The binder covers a patch of a DUF4304 domain-containing protein from the Sinorhizobium/Ensifer group. This surface combines a loop bearing an exposed phenylalanine, strands carrying polar and aromatic side chains, and parts of nearby helices.

Target sequence: MSSNNPIVDAVADSLKPHGFRKNARSWYLESPETILIVNVQKSQFGNQFYLNCSVVFRSISTVARPKEYHGDIRFRLESVLSPSEAELCVKLLNLENELFSDEERQAKFAGLFARALPLLFRCRTEAGAAEALFCKALPDWMLNRAGAELLHRAATCSPT

Starting binder, an 89-residue minibinder: MQVDLNEALKNQKHKKKFLKILKKLKKKYGKEHKELFDELIKIVEEAIKKPEEKDYYEKAKNALEKAEDVDVLGFPPGPGSVSFQVVEE

Predicted complex (target, then binder):
């Protein structure tokens, strides 16, 4: 892949082993209950980027082919990292600095995704997302109204 | 499209670009969000004219939070910044 955008390349390398499929600047992992979406968005003001993470719940989705902004759970990658990892993530998402080679960027993103992806994978099912919400691994501010209503129902109706 | 408010209000160059973006968005989406774009444009115009005053970030943030009852423009996607996103239906 061309190095015109080493961030996109590094993200692709981190997500491809997990079965994500790329379409433009978004990566999708489809499951029976959910669609997980990771999106690379370029800043309107410079050579800075954002990693937007989303979970779409199929049971409440009104959109046949969701995009990352249709997610019922939405957060930026650094929001689920430690403060030092979040600082690193922001620096890795900037191409105005010259802090990292392409190889360093790839290796460091792989580490950050290893830290962040477990939460996304818990949210592949409604039950998993509800458990994450209940144990506070998934903060309320990441949910839209419909997602919050769905997960609160799932938490109170735990199958046994 | 997503616009980070801290970035948008960082300096005069960014504010002027943000103003251009807001005017384009108003033209494209203004039927549903006229009051939001009018208010944001006013805030950014003041921020350009009186750059020494400090409360523009909070004013823009409050305008975006009020607009949530119109439609989902997004919610803050991460720590340390507020961003908005125009959602197309």
């Amino acid at each position: 892949m061309s190095s015109n955008n080493p961030i996109v390349d590094a993200v692709a390398d981190s997500l491809k082993p997990h079965g994500f499929r790329k379409n433009a600047r978004s990566w999708y992992l489809e499951s029976p209950e959910t669609i997980l979406i990771v999106n690379v968005q370029k800043s309107q003001f410079g050579n800075q980027f954002y990693l937007n993470c989303s979970v779409v719940f199929r049971s409440i989705s009104t959109v046949a082919r969701p995009k990352e902004y249709h997610g019922d759970i939405r957060f930026r990658l650094e929001s689920v990292l430690s403060p030092s990892e979040a600082e690193l993530c922001v620096k890795l998402l900037n191409l105005e600095n010259e802090l990292f080679s392409d190889e360093e960027r790839q290796a460091k993103f792989a580490g950050l995704f290893a830290r962040a992806l477990p939460l996304l994978f818990r949210c592949r099912t409604e039950a998993g997302a509800a458990e994450a919400l209940f144990c506070k691994a998934l903060p309320d501010w990441m949910l839209n109204r419909a997602g919050a209503e769905l997960l609160h129902r799932a938490a109170t109706c735990s199958p046994t | 499209m997503q616009v980070d408010l801290n970035e948008a209000l960082k300096n005069q160059k960014h504010k002027k670009k943000f103003l251009k973006i807001l005017k384009k968005l108003k033209k494209k989406y203004g039927k549903e969000h006229k009051e939001l774009f009018d208010e944001l444009i006013k805030i950014v115009e003041e921020a350009i004219k009186k750059p020494e005053e400090k409360d523009y970030y909070e004013k823009a943030k409050n305008a975006l939070e009020k607009a949530e009852d119109v439609d989902v423009l997004g919610f803050p996607p991460g720590p340390g910044s507020v961003s908005f996103q125009v959602v197309e239906e």

Every structure and binding outcome here comes from computation, not measurement. Each candidate mutates the reference, meaning the best binder so far, and is compared with it.

## Candidate 1

Binder Gln2, in the first strand, touches target Gln41, and Ala8, in the first helix, lies against target Phe45. Does Gln2Met/Ala8Ile improve binding?

No, predicted binding is far worse, and the reference stays. No reliable complex emerges. Branched isoleucine may crowd Phe45 where alanine fits, though either mutation could be responsible.

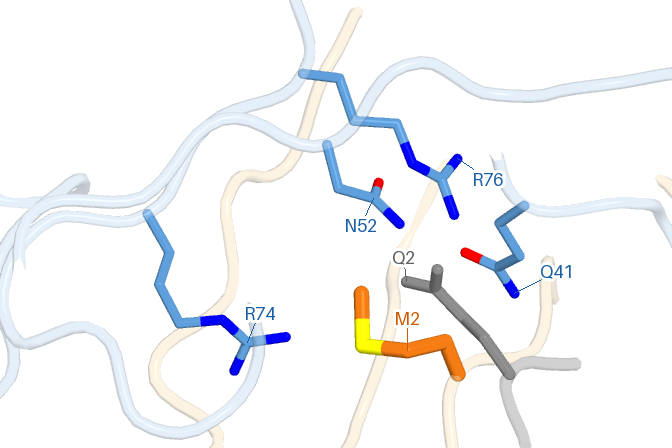
Gln2Met near target Gln41, Asn52, Arg74 and Arg76, with the old side chain gray, the new one orange and target residues blue. In every panel, a dashed line is a polar contact in that particular model; some don't hold up in repeat predictions, and the text doesn't count them.

## Candidate 2

Lys17, in the second helix, touches target Phe45 and hydrogen-bonds to the target's Gln44 backbone. Loop residue Pro79 grazes target Ser79. Does Lys17Val/Pro79Thr raise, lower or preserve binding?

It roughly preserves predicted binding, so the reference stands. Val17 keeps the Phe45 contact without the hydrogen bond, and Thr79 makes no lasting contact. The binder shifts, and new contacts with target Arg74 and Trp141 may offset the losses.

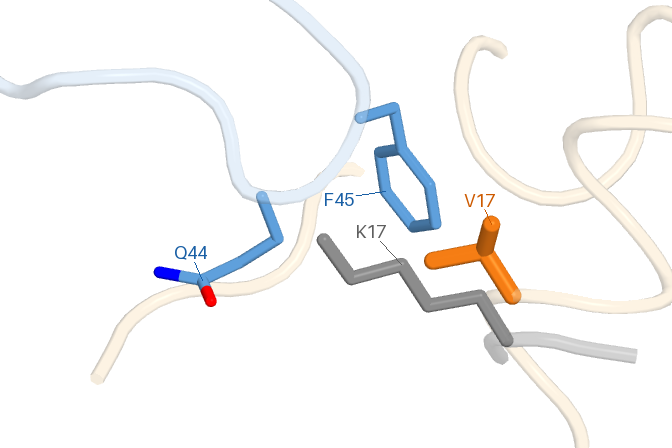
Lys17Val beside target Gln44 and Phe45.

## Candidate 3

Val3, in the first strand, rests on target Phe45, and Gln85, in the third, on target Tyr69. Is Val3Glu/Gln85Leu likely to strengthen binding?

No, it probably weakens it, and is dropped. Glu3 hydrogen-bonds to target Ser43 and Tyr50, but binder Glu7 loses those same bonds as the pose shifts. Leu85 leaves Tyr69. The new glutamate seems to displace an existing partner rather than add one.

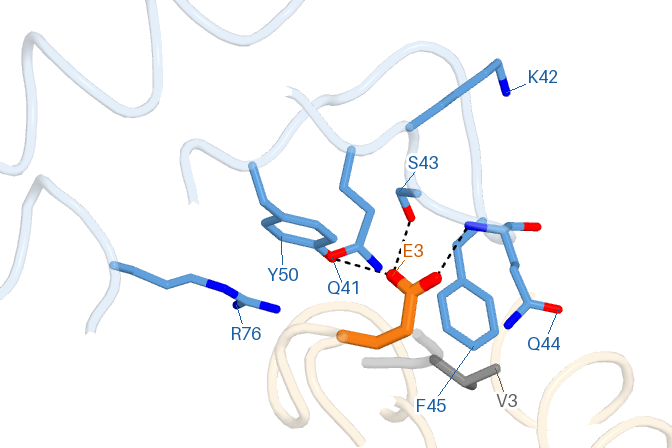
Val3Glu among target Ser43, Gln44, Phe45 and Tyr50.

## Candidate 4

Loop residue Asp71 has no stable target contact, while Pro77, in the second strand, leans on target Arg76. Does Asp71Asn/Pro77Val make the binder bind better?

Yes, predicted binding goes up, and this becomes the reference. Val77 keeps the contact and adds a backbone-to-backbone hydrogen bond with Arg76. Unlike proline, valine has a backbone NH and suits strands, a plausible explanation. Asn71 stays off the target, but its share cannot be separated.

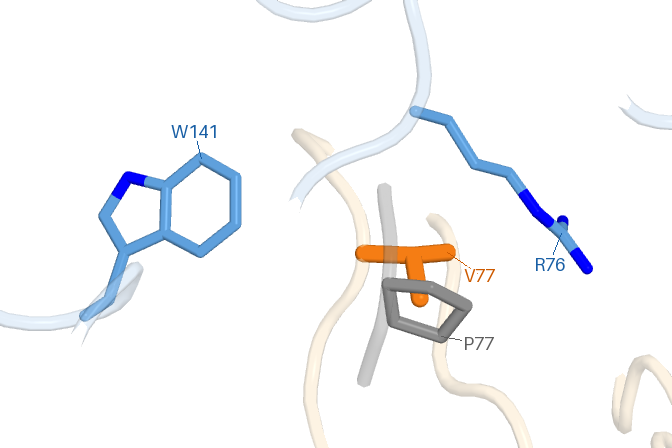
Pro77Val with target Arg76 and Trp141.

## Candidate 5

In this reference, Gln2 touches target Gln41 and hydrogen-bonds to target Asn52. Lys17 still meets target Phe45 and the Gln44 backbone. Does Gln2Tyr/Lys17Thr raise, lower or preserve binding?

Predicted binding is about the same, and neither mutation is kept. Tyr2 retains both partners, including the hydrogen bond. Thr17 holds only Phe45, again suggesting that the lysine's hydrogen bond is dispensable.

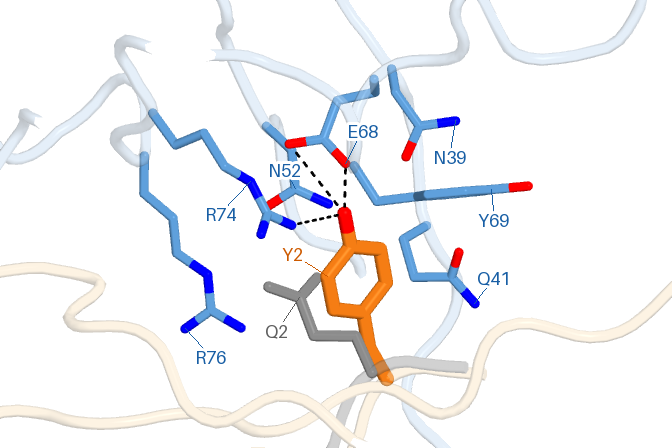
Gln2Tyr near target Gln41 and Asn52.

## Candidate 6

His14, in the second helix, lies against target Phe45. Gly78, in the second strand, brushes target Ser79 and Trp141. Is His14Leu/Gly78Lys likely to strengthen binding?

No, it probably weakens it, so the reference remains. Both new residues keep the old contacts. Binder Lys17 loses its hydrogen bond, but that was tolerated before, leaving the decline largely unexplained.

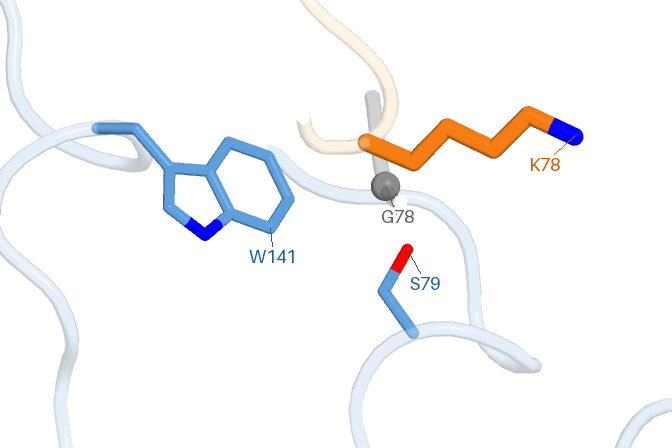
Gly78Lys near target Ser79 and Trp141.

## Candidate 7

Ala8 sits against target Phe45, while loop residue Glu88 makes no lasting target contact. Does Ala8Ile/Glu88Ala improve binding?

No, predicted binding falls sharply, and the pair is discarded. The binder cannot be placed with confidence. Ala8Ile has now given this result with different partners, which points to limited room beside Phe45.

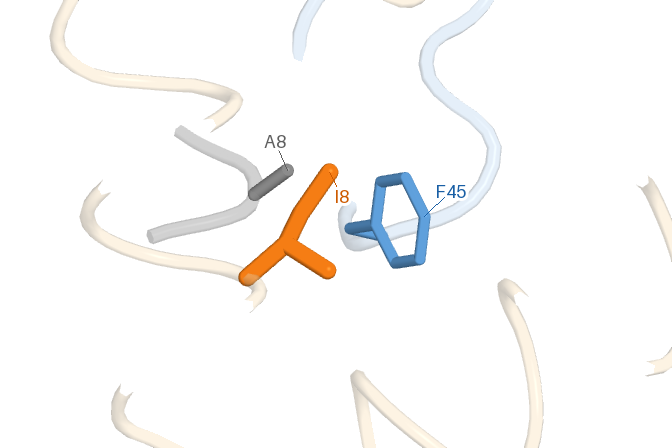
Ala8Ile beside target Phe45.

## Candidate 8

Gln2 meets target Gln41 and Asn52. Glu7, in the first helix, hydrogen-bonds to target Ser43 and Tyr50 and touches Phe45. Does Gln2Phe/Glu7Lys raise, lower or preserve binding?

It greatly lowers predicted binding, and the reference holds. No dependable pose is found. Since position 2 tolerated tyrosine, suspicion falls on Glu7Lys: lysine reverses the charge and cannot accept hydrogen bonds from those hydroxyls.

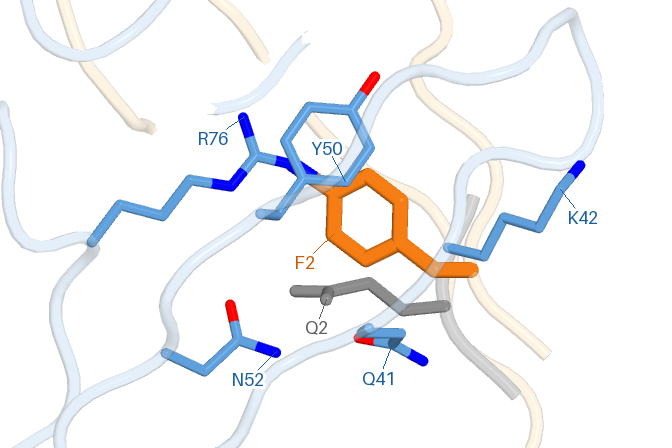
Gln2Phe near target Gln41, Tyr50, Asn52 and Arg76.

## Candidate 9

Val3 touches target Phe45. Its strand neighbour Asp4 touches target Tyr50 and forms a salt bridge with target Arg76. Is Val3Ile/Asp4Leu likely to strengthen binding?

No, weaker binding is expected, and it is set aside. Ile3 still meets Phe45, and Leu4 reaches both old partners but cannot pair with arginine's charge. The lost salt bridge is a likely cost, despite new hydrogen bonds from binder Gln2 to target Gln41.

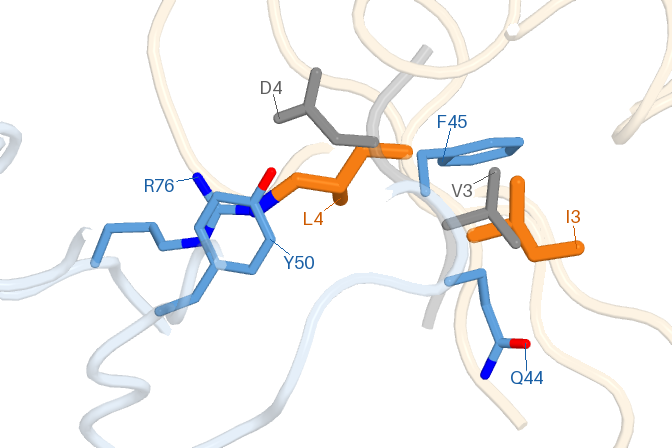
Asp4Leu and Val3Ile with target Phe45, Tyr50 and Arg76.

## Candidate 10

Gln2 contacts target Gln41 and Asn52, and Ile21, in the second helix, rests on target Gln44. Does Gln2Leu/Ile21Phe make the binder bind better?

No, it is predicted to bind worse, so the reference is unchanged. Leu2 gains a backbone hydrogen bond to Gln41 but loses Asn52, and Phe21 loses hold of Gln44. Either a greasy side chain in polar surroundings or the missing helix contact could matter.

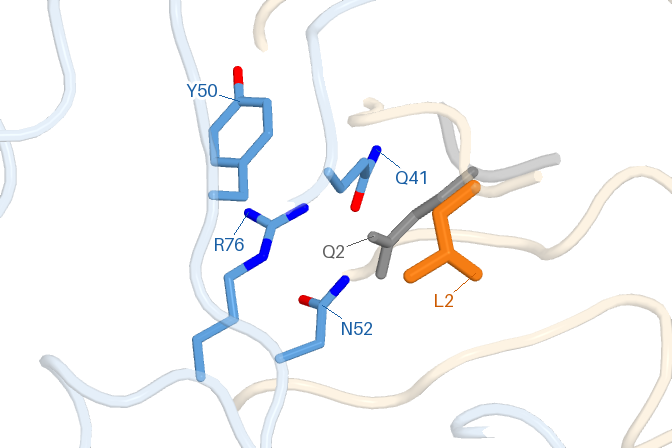
Gln2Leu near target Gln41 and Asn52.

## Candidate 11

Gln2 again starts against target Gln41 and Asn52, while Ser81, in the third strand, skims target Arg76. Does Gln2Gly/Ser81Trp raise, lower or preserve binding?

It roughly preserves predicted binding and is not adopted. Gly2 only brushes target Gln41 and Gln44, Trp81 finds no steady partner, and binder Pro76 gains target Trp141. The glutamine side chain appears inessential, unless that new contact compensates.

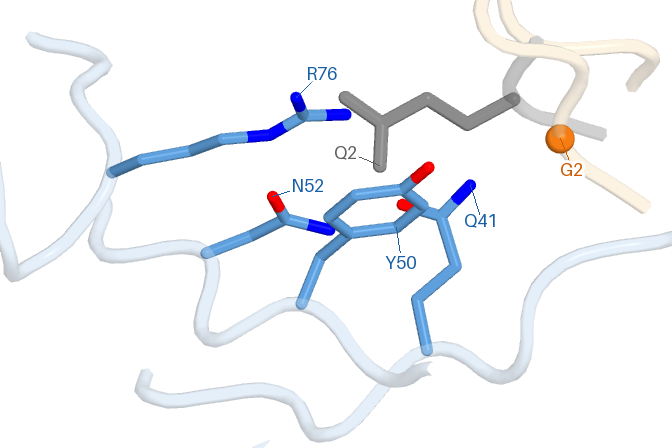
Gln2Gly near target Gln41 and Asn52.

## Candidate 12

Leu73, in the second strand, grazes target Tyr69, and loop residue Val87 rests against it. Is Leu73Val/Val87Leu likely to strengthen binding?

No, it is probably neutral, and the reference stays. Both contacts persist, and binder Phe75 picks up target Glu68. This edge seems to accept modest changes in hydrophobic size.

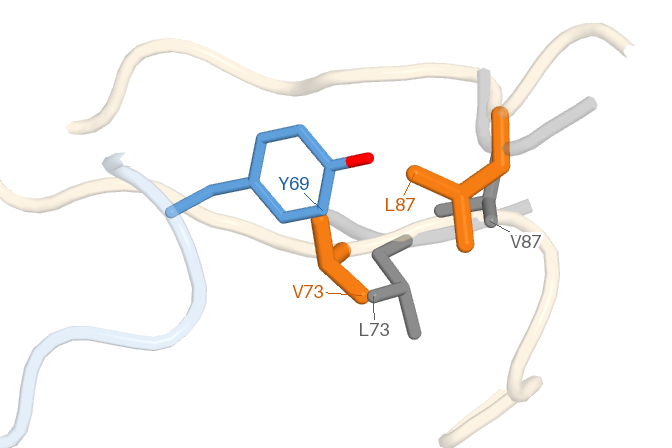
Val87Leu and Leu73Val around target Tyr69, with the old binder laid onto the new pose.

## Candidate 13

Phe18, in the second helix, lies against target Phe45, while binder Asp69, in a loop, has no stable target contact. Does Phe18Leu/Asp69Ser improve binding?

No, predicted binding stays about the same, and neither is kept. Leu18 only just reaches Phe45, and Ser69 remains unengaged. Other binder residues surrounding that ring may make up for the looser contact.

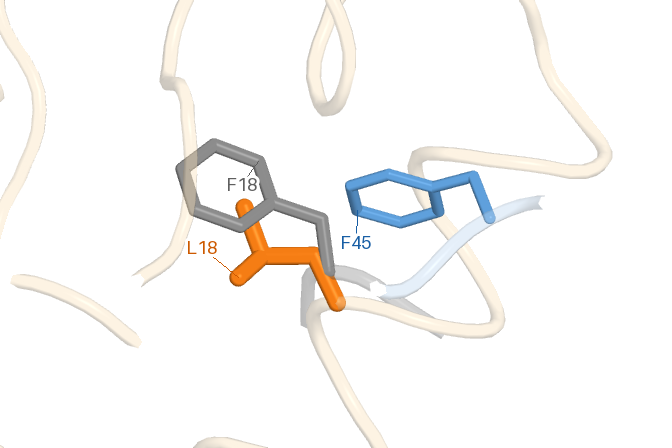
Phe18Leu beside target Phe45.

## Candidate 14

Val82 and Phe84 lie in the third strand, neither in steady contact with the target. Does Val82Tyr/Phe84Ile raise, lower or preserve binding?

It raises predicted binding greatly, making this the new reference. Neither new side chain engages the target. Binder Pro76 gains target Trp141, but that also happened in neutral candidates, so the contacts do not explain the gain. The pair may settle the binder's own fold.

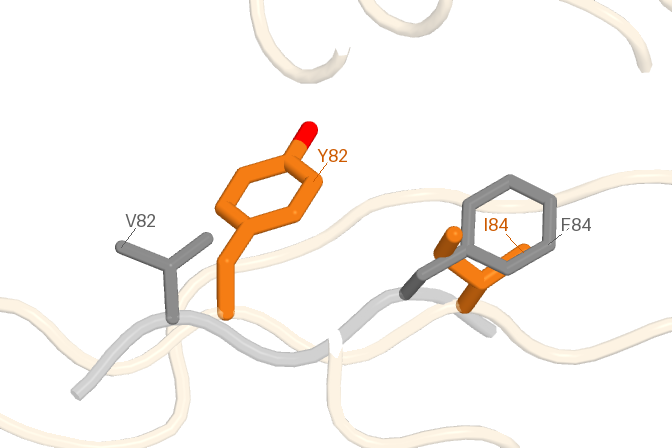
Val82Tyr and Phe84Ile, with no target residue close enough to draw.

## Candidate 15

Val3 and Ala8 both touch target Phe45. Is Val3Ile/Ala8Gln likely to strengthen binding?

No, it probably weakens it severely, and is dropped. No trustworthy complex forms. Isoleucine at position 3 allowed a pose earlier, so enlarging Ala8, this time with a polar residue, is the likelier cause.

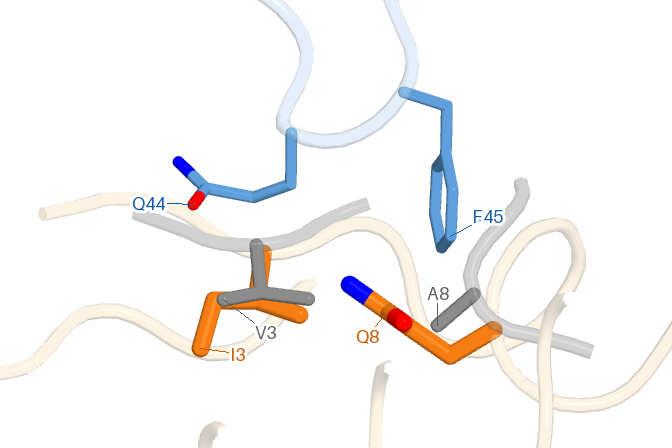
Ala8Gln and Val3Ile near target Gln44 and Phe45.

## Candidate 16

Gln2 now touches target Gln41, bonds to it through the backbone, and hydrogen-bonds to target Glu68. Leu73 skims target Tyr69. Does Gln2Leu/Leu73Ile make the binder bind better?

No, predicted binding is worse, and the reference stands. Leu2 touches Gln41 without either hydrogen bond, and Ile73 leaves Tyr69. Because glycine was tolerated at position 2, leucine's greasy bulk may matter more than the missing bonds, though it is never tested alone.

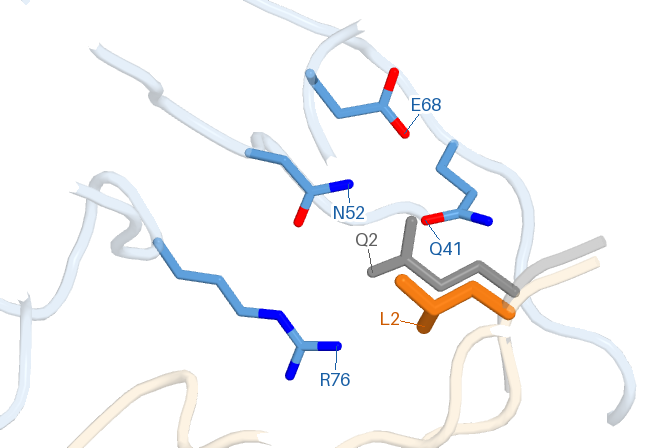
Gln2Leu near target Gln41 and Glu68.

## Candidate 17

Met1 touches target Gln44, and binder Phe75, in the second strand, lies across target Tyr69 and Arg74. Does Met1Phe/Phe75Pro raise, lower or preserve binding?

It lowers predicted binding greatly and is not kept. Phe1 retains Gln44, whereas Pro75 keeps Arg74 but loses Tyr69. Proline removes an aromatic surface and may distort the strand, making it the more probable cause.

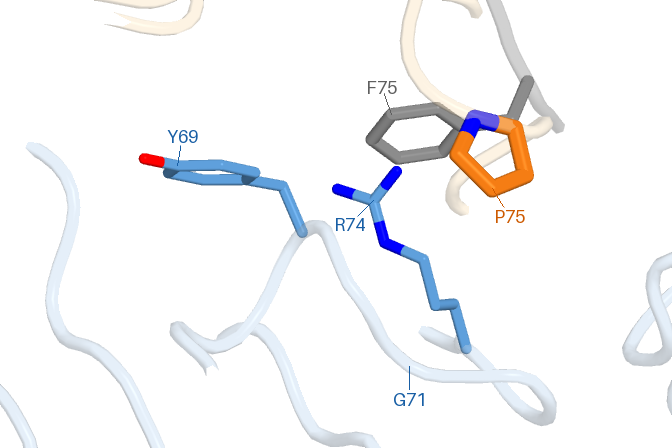
Phe75Pro with target Tyr69, Gly71 and Arg74.

## What the target asks of a binder

The best design is candidate 14, which carries Asp71Asn/Pro77Val/Val82Tyr/Phe84Ile and is predicted to bind far better than the start.

Final sequence: MQVDLNEALKNQKHKKKFLKILKKLKKKYGKEHKELFDELIKIVEEAIKKPEEKDYYEKAKNALEKAEDVNVLGFPVGPGSYSIQVVEE

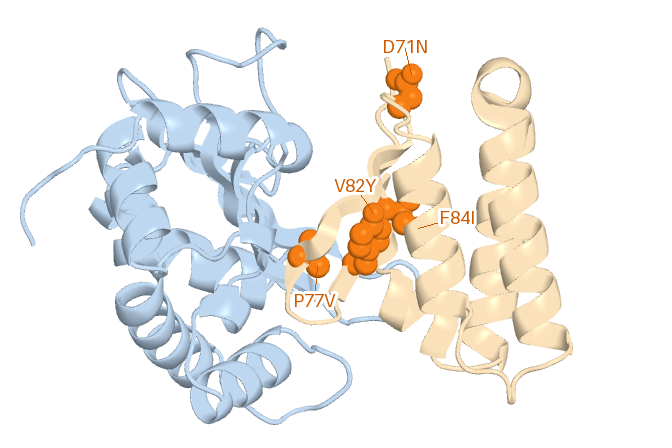
The final complex, with the target pale blue, the binder pale orange and side chains that differ from the start as orange spheres.

Mutations always came in pairs, so lessons about single positions are inferences. The predictions favor enclosing target Phe45 with binder Val3, Ala8, His14 and Phe18, keeping position 8 small. They also favor acidic residues at binder positions 7 and 4, the first accepting hydrogen bonds from target Ser43 and Tyr50, the second pairing with target Arg76.

Along the second strand, they favor valine at 77, bonded backbone to backbone with target Arg76, and an aromatic residue at 75 against target Tyr69 and Arg74. Tyr82 and Ile84 are favored together, despite making no steady target contact. Binder positions 17, 18 and 87 tolerate some variation, and position 2 accepts glutamine, tyrosine or glycine.

The predictions argue against bulk at binder position 8, lysine at 7, leucine at 2 or 4, a competing glutamate at 3, and proline at 75 or 77.